Review of a minibinder against a PTS EIIA type-4 domain-containing protein

The target was a PTS EIIA type-4 domain-containing protein from Gemmatimonadota.

Target sequence: MTHLKGVVVAHAGLAAAMIAAAEQIAGSDSGLVAVSNVDCDRGTLEEKITVAVGDASAIVFIDMPSGSCLVAAMRRLGERQGVRVVTGVNLAMLVEFIFHRDGEPDEVAEHIAAVGARAVAAR

Starting binder sequence: QRKVYRLRILLKKNGEEYYIYMWKNLETGIVNAFLTFYGEILLTPKTKDPKELEEAIKKAKEIVKKQ

Computed backbone of the complex, before any changes:
């Protein structure tokens, strides 16, 4: 059984920091890899995302609900079978990914999106 | 080299899904276990002791039962 790869695409050092936090909660060997947009034009970012996903089935996490990271991901991977994009990534989503990597991409992406949305609340 | 084992247990109550997530650090033998509901962490034991783990799982199931 092939496990999903998780590619986190974000500004500055955010992807690496979020992965470190998720691994503190849920353990190492998470299947998560970081891609930063630092010093990237759109073409460079597209290539970094494409390389990070490789030939794997994957969830691609984007920090913002729109913007250059999402555009880059959708240009290369929007029609790719076995790859799903989830925006607005938060820590709860990454923890869920770590424990659900053995599932089918579509189902895992929908579950993770639901978890992420429900984790956000004004208190 | 594999460093971690992971397990999830699905618990259902009133149409809601809860998970007990567990992972074991294979170098130390320490198990982390926690009960989640849509990202909310309700219980976080850390232990090498199988009896403590068993009690944590029992407590997680009781928490779900009371929902």
């Amino acid at each position: 059984m092939t496990h999903l790869k998780g590619v986190v695409v974000a500004h500055a050092g955010l992807a690496a920091a979020m992965i470190a936090a998720a691994e503190q909660i849920a353990g190492s060997d998470s299947g998560l890899v970081a891609v930063s947009n630092v010093d990237c034009d759109r073409g460079t970012l597209e290539e970094k995302i494409t390389v990070a996903v490789g030939d794997a089935s994957a969830i691609v996490f984007i920090d913002m609900p729109s913007g250059s990271c999402l555009v880059a991901a959708m240009r290369r991977l929007g029609e790719r079978q076995g790859v799903r994009v989830v925006t607005g990534v938060n820590l709860a989503m990454l923890v869920e990914f770590i424990f659900h990597r053995d599932g089918e991409p579509d189902e895992v992406a929908e579950h993770i999106a639901a978890v992420g949305a429900r984790a956000v609340a004004a208190r | 080299q594999r460093k971690v084992y992971r397990l999830r247990i699905l618990l259902k109550k009133n149409g809601e899904e809860y998970y007990i997530y567990m992972w074991k650090n294979l170098e130390t033998g320490i198990v982390n276990a926690f009960l989640t509901f849509y990202g909310e962490i309700l219980l976080t034991p850390k232990t090498k002791d199988p009896k403590e783990l068993e009690e944590a799982i029992k407590k997680a199931k009781e928490i779900v039962k009371k929902q």

All structures and binding changes described here were predicted computationally, and none was confirmed by measurement.

Round 1. R8K made essentially no difference to predicted complex formation with the target. On the binder's first strand, R8 hydrogen-bonded to the backbone of target F99, lay against H100 and formed a salt bridge with D102. Lysine did all of the same, suggesting that either long, positive side chain could serve here. The starting design remained the template.

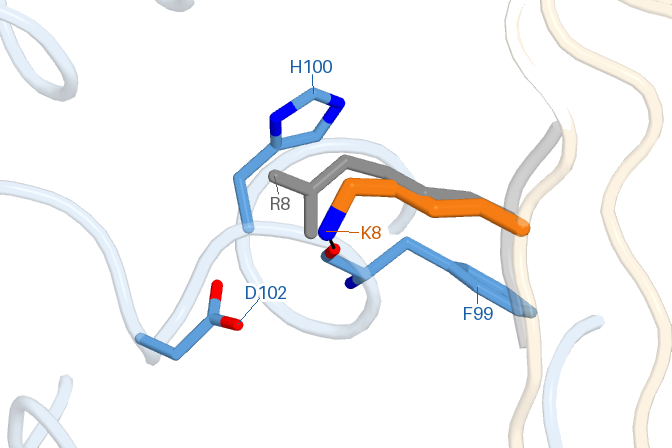
R8K near target F99, H100 and D102, with the old side chain in gray, the new one in orange and target residues in blue. These views use one predicted model apiece and draw its polar contacts as dashes; the text goes by what most predictions agree on, which may be fewer bonds.

Round 2. The R8K/D49S mutant showed enhanced predicted binding. K8 again reproduced the arginine's contacts, while binder position 49, in a loop, had no lasting contact with the target as aspartate or serine. Since R8K alone had been neutral, the gain probably came from D49S or from the pairing, though the contacts did not explain it. Both swaps entered the template.

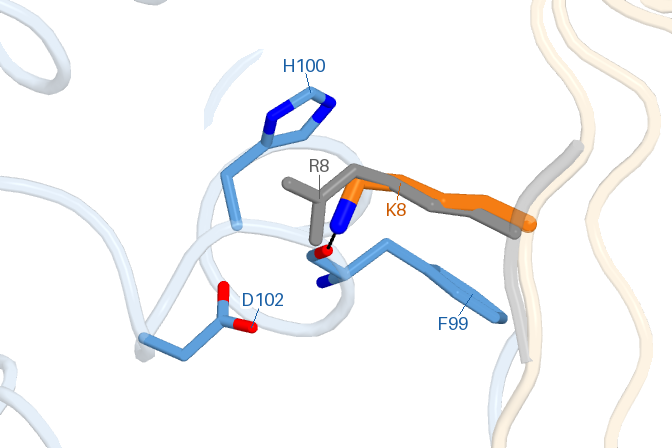
The R8K swap of this pair, with target F99, H100 and D102.

Round 3. Y21R on the binder sent predicted binding far below that of the template. On the second strand, Y21 had rested against target E96 and F99 and hydrogen-bonded to E96 and H100. The arginine variant could not be placed reliably on the target. Arginine might in principle pair with E96, but the site appeared to need tyrosine's combination of a flat ring and a polar tip. Y21 stayed.

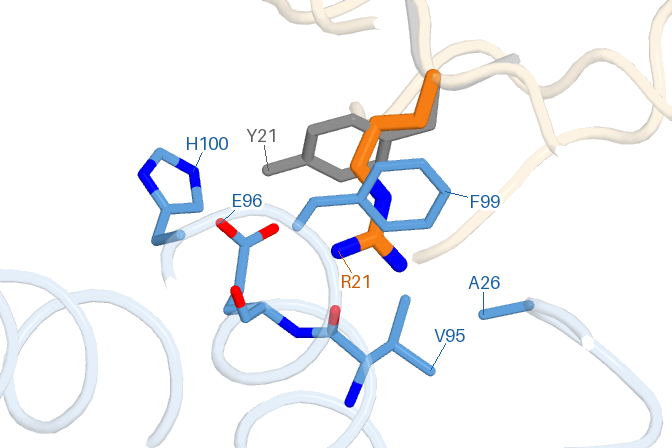
Y21R laid onto the earlier design's pose, with target A26, V95, E96, F99 and H100.

Round 4. Binding-wise, the W23F variant was predicted to be impaired. W23, also on the second strand, had hydrogen-bonded to the backbone of target I25 and covered A26, G27 and F99. Phenylalanine kept only the contacts with A26 and G27. Its smaller ring has no NH to donate, which probably accounted for losing both the reach to F99 and the hydrogen bond. The swap was dropped.

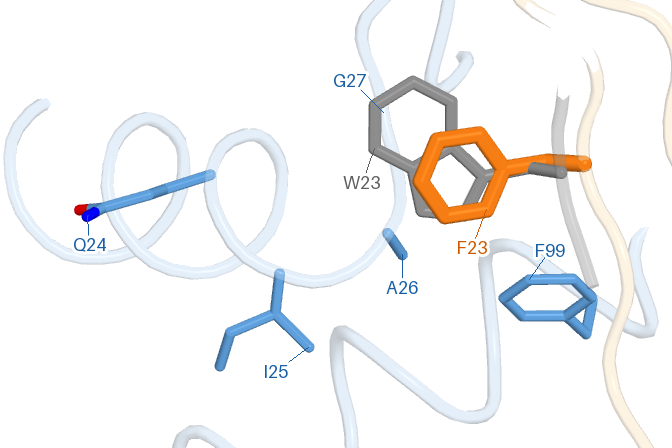
W23F with target Q24, I25, A26, G27 and F99.

Round 5. The computed consequence of Y38D for complex formation was a loss. The binder's loop residue Y38 had lain against target V115 and R118. Aspartate formed a salt bridge and a backbone hydrogen bond with R118, and binder K8 picked up contact with target F99, but the packing on V115 disappeared. The new polar contacts apparently did not repay the loss of the ring's broad surface, and Y38 was retained.

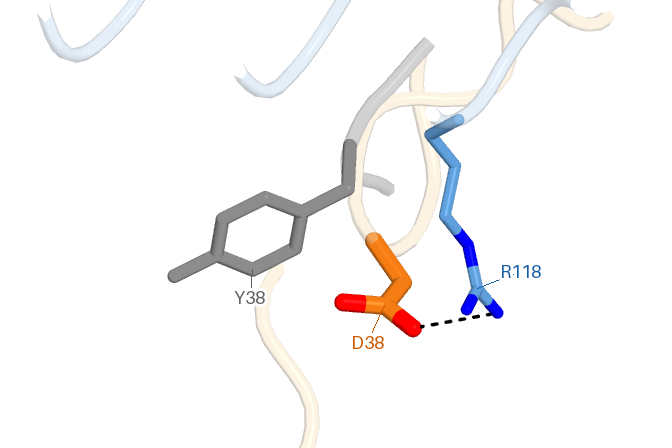
Y38D beside target R118, with the old binder laid onto the new pose.

Round 6. For the K8R/Y38F mutant, predicted binding was greatly diminished. No dependable pose emerged, leaving nothing to compare with K8's contacts around target D102 or Y38's with V115 and R118. Arginine at position 8 had been acceptable earlier, which cast suspicion on the missing tyrosine hydroxyl. However, Y38F was not tested alone, and Y38 had shown no hydrogen bond to the target, so the cause remained uncertain. Neither swap was kept.

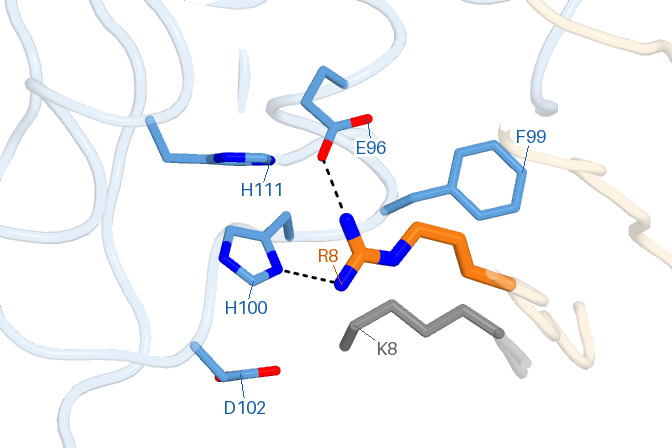
The K8R swap of this pair, with target E96, F99, H100, D102 and H111.

Round 7. With F37E on the binder, predicted binding fell steeply against the template. F37, on the third strand, had only grazed target R118, and the glutamate variant had no trustworthy placement. So light a contact did not explain so large a loss. The ring may have supported the binder's local structure, or a negative charge may have been unwelcome there despite the nearby arginine. The template was unchanged.

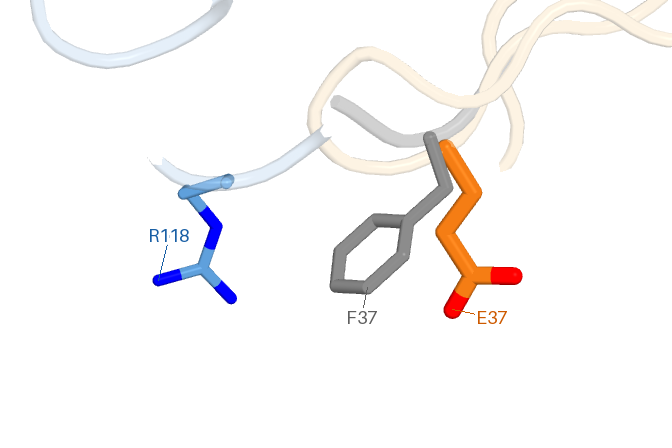
F37E beside target R118.

Round 8. In binding terms, the Y38E variant was modelled as weaker. Where tyrosine had covered target V115 and R118, glutamate merely brushed R118 and made no salt bridge. Both acidic replacements had now lost V115 and fared worse, suggesting that covering this patch mattered more than matching its charge. Y38 stayed again.

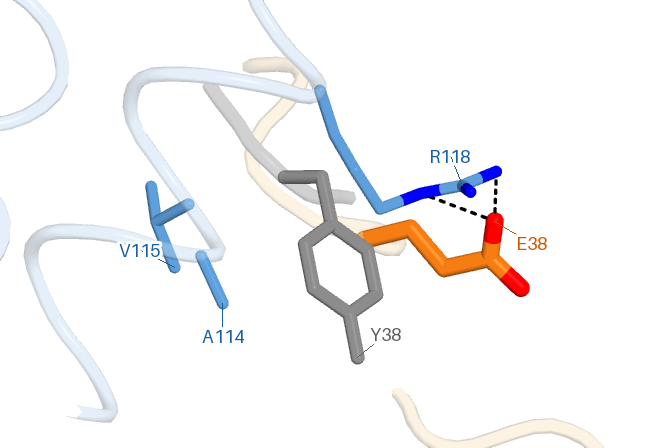
Y38E with target A114, V115 and R118.

Round 9. P45R brought a gain in predicted complex formation. Neither proline nor arginine at this position on the binder's fourth strand made sustained contact with the target, and the salt bridge between binder E16 and target R118 actually vanished. The contacts therefore offered no explanation. Proline lacks a backbone NH and often fits strands poorly, so its removal may have helped the fold. R45 joined the template.

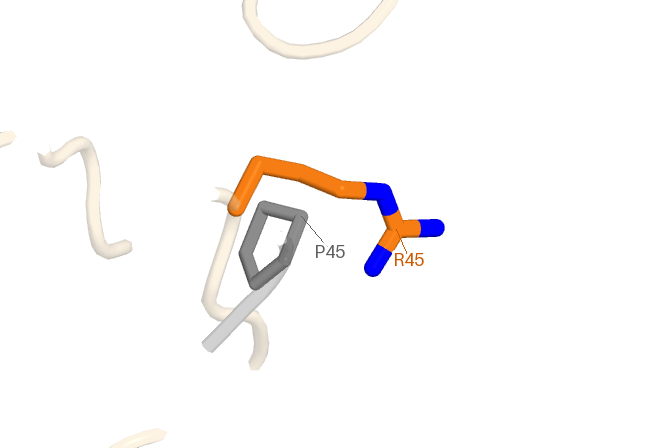
P45R, with no target residue close enough to be drawn.

Round 10. The M22L mutant had its predicted binding roughly preserved. Methionine and leucine, between Y21 and W23 on the binder's second strand, both made only marginal contact with target F99. Binder F34 lost its packing against target V95 and F99, without an evident penalty. Position 22 seemed to accept either hydrophobic residue, and M22 was left in place.

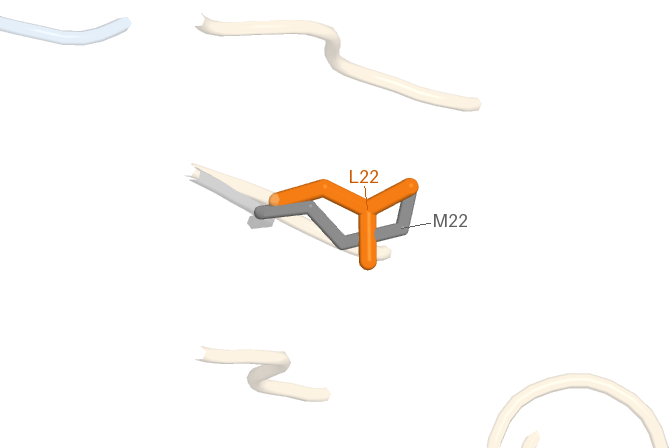
M22L, with no target residue near enough to show.

Round 11. F37H on the binder raised predicted binding above the template's. Phenylalanine had packed against target R118 in this template, whereas histidine only skimmed it. Elsewhere, binder E16 regained its salt bridge with R118 and F34 gained contact with target I25, while Y38 lost contact with target A114. The benefit may thus have been indirect. Set beside F37E, the result suggested that a polar ring suited this position where an acidic chain did not. H37 was carried forward.

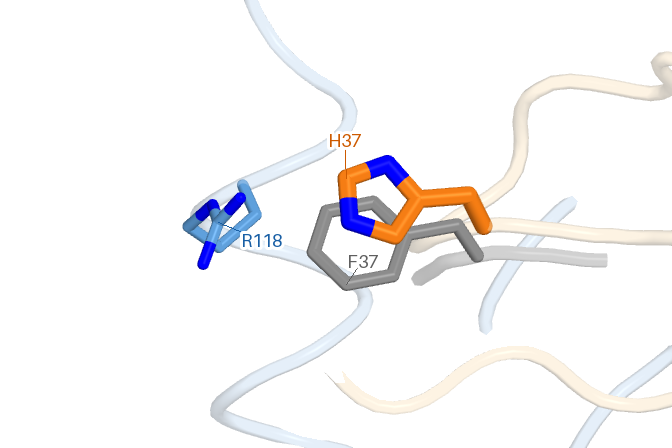
F37H beside target R118.

Round 12. As for binding, the L7S/M22L variant was predicted to be essentially unchanged. Binder positions 7 and 22 each had only a faint contact with target F99, before and after. Even a small polar residue was tolerated at position 7 in this pair, consistent with a minor interface role for both side chains. Neither swap was adopted.

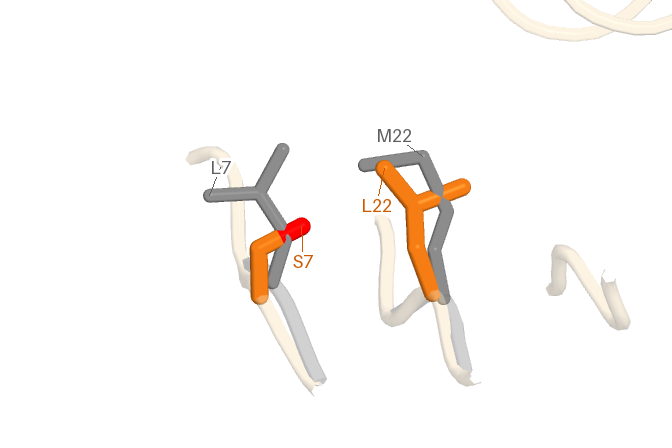
L7S/M22L, with no target residue close enough to appear.

Round 13. L7I/Y21N led to a large loss in computed complex formation. Isoleucine gave up leucine's faint contact with target F99. Y21 had spanned target V95, E96, F99 and H100, hydrogen-bonding to E96 and H100, but the shorter asparagine kept only F99. Given the tolerance of L7S and the result of Y21R, Y21N was the likelier cause, although it was not isolated. Both swaps were discarded.

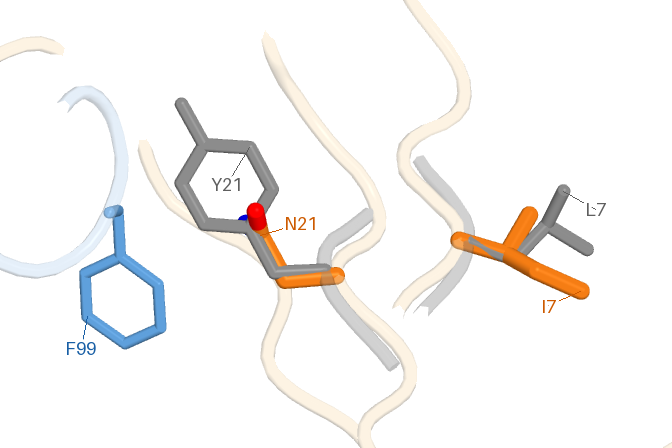
L7I/Y21N with target F99, the old binder laid onto the new pose.

Round 14. The R6T mutant showed sharply reduced predicted binding. From the first strand, R6 had hydrogen-bonded to the backbone of target A26, G27, S28 and D29 while lying along I98 and F99. Threonine retained only F99, and binder V4 also lost its contact with target S28. Arginine's length and guanidinium group probably anchored this stretch of exposed backbone in a way that a short side chain could not. R6 stayed.

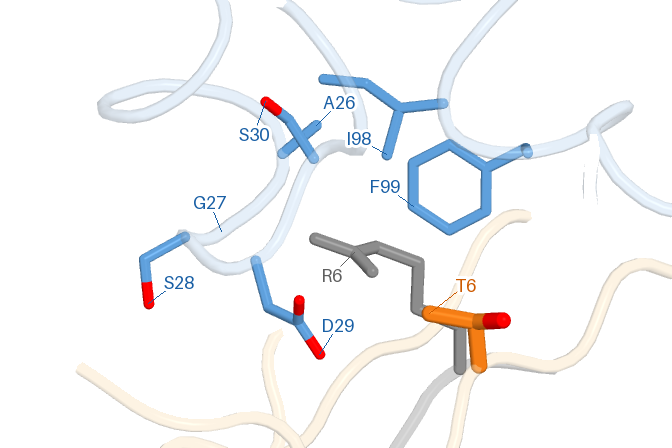
R6T with target A26, G27, S28, D29, S30, I98 and F99.

Round 15. V4T on the binder left predicted binding about level with the template. Valine, on the first strand, had rested against target S28. Threonine hydrogen-bonded to the side chain and backbone of S28, and the binder backbone at T4 and K3 bonded to target D29. These additions may have done little more than replace hydrogen bonds to water. V4 was retained.

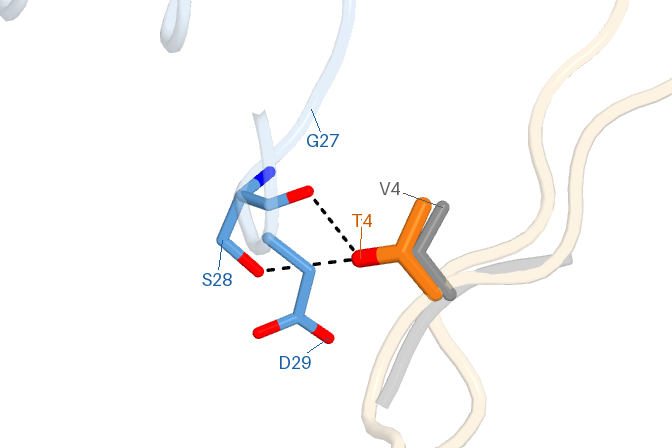
V4T with target G27, S28 and D29.

Round 16. For binding, the R2P variant was predicted to be much the same. R2, at the binder's N-terminal end, had no persistent target contact, and proline only just reached target D29. The position appeared too peripheral to matter, and the template stood.

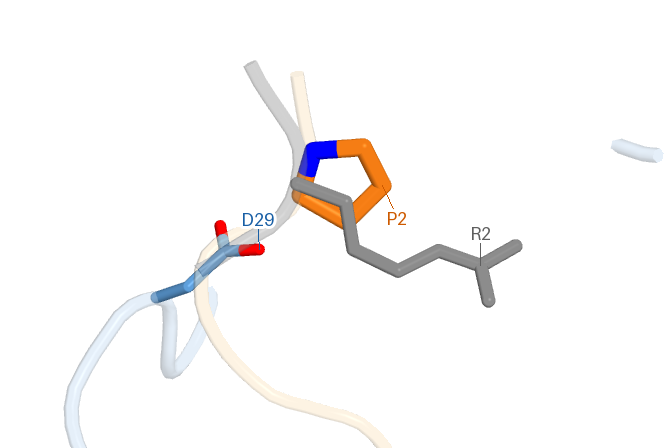
R2P beside target D29.

The best design was the template from round 11, carrying R8K/F37H/P45R/D49S. Its predicted binding was far better than that of the starting design, and its interface was modelled with confidence.

Final binder sequence: QRKVYRLKILLKKNGEEYYIYMWKNLETGIVNAFLTHYGEILLTRKTKSPKELEEAIKKAKEIVKKQ

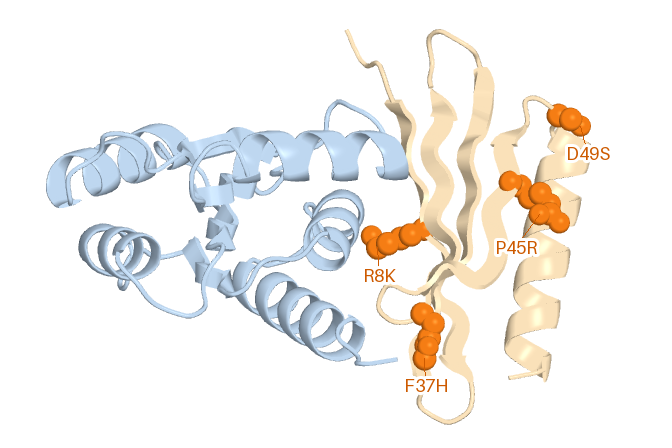
The whole final complex, with the target in pale blue, the binder in pale orange and the side chains that differ from the start as orange spheres.

The predictions favored a binder whose strands surrounded target F99 and reached the neighboring I25 to D29 stretch. Binder position 6 needed arginine's reach to the target backbone, position 21 a tyrosine to pack and hydrogen-bond at E96 and H100, and position 23 a tryptophan to bond to I25 while covering F99. Lysine or arginine served at position 8, opposite target D102. Binder F34, against target I25, V95 and F99, and Y19, against H100, added aromatic contacts but were never varied. Near target V115 and R118, the predictions preferred tyrosine at binder position 38 and histidine at 37, with E16 supplying a salt bridge.

The predictions argued against shrinking R6, Y21 or W23, putting arginine at position 21, and placing acids at 37 or 38 to pair with target R118. The swaps tried at binder positions 2, 4 and 22, and serine at 7, offered nothing. Apart from F37H, the predicted gains came with swaps at 45 and 49, away from the target, which suggested keeping the central contacts intact and exploring the scaffold around them.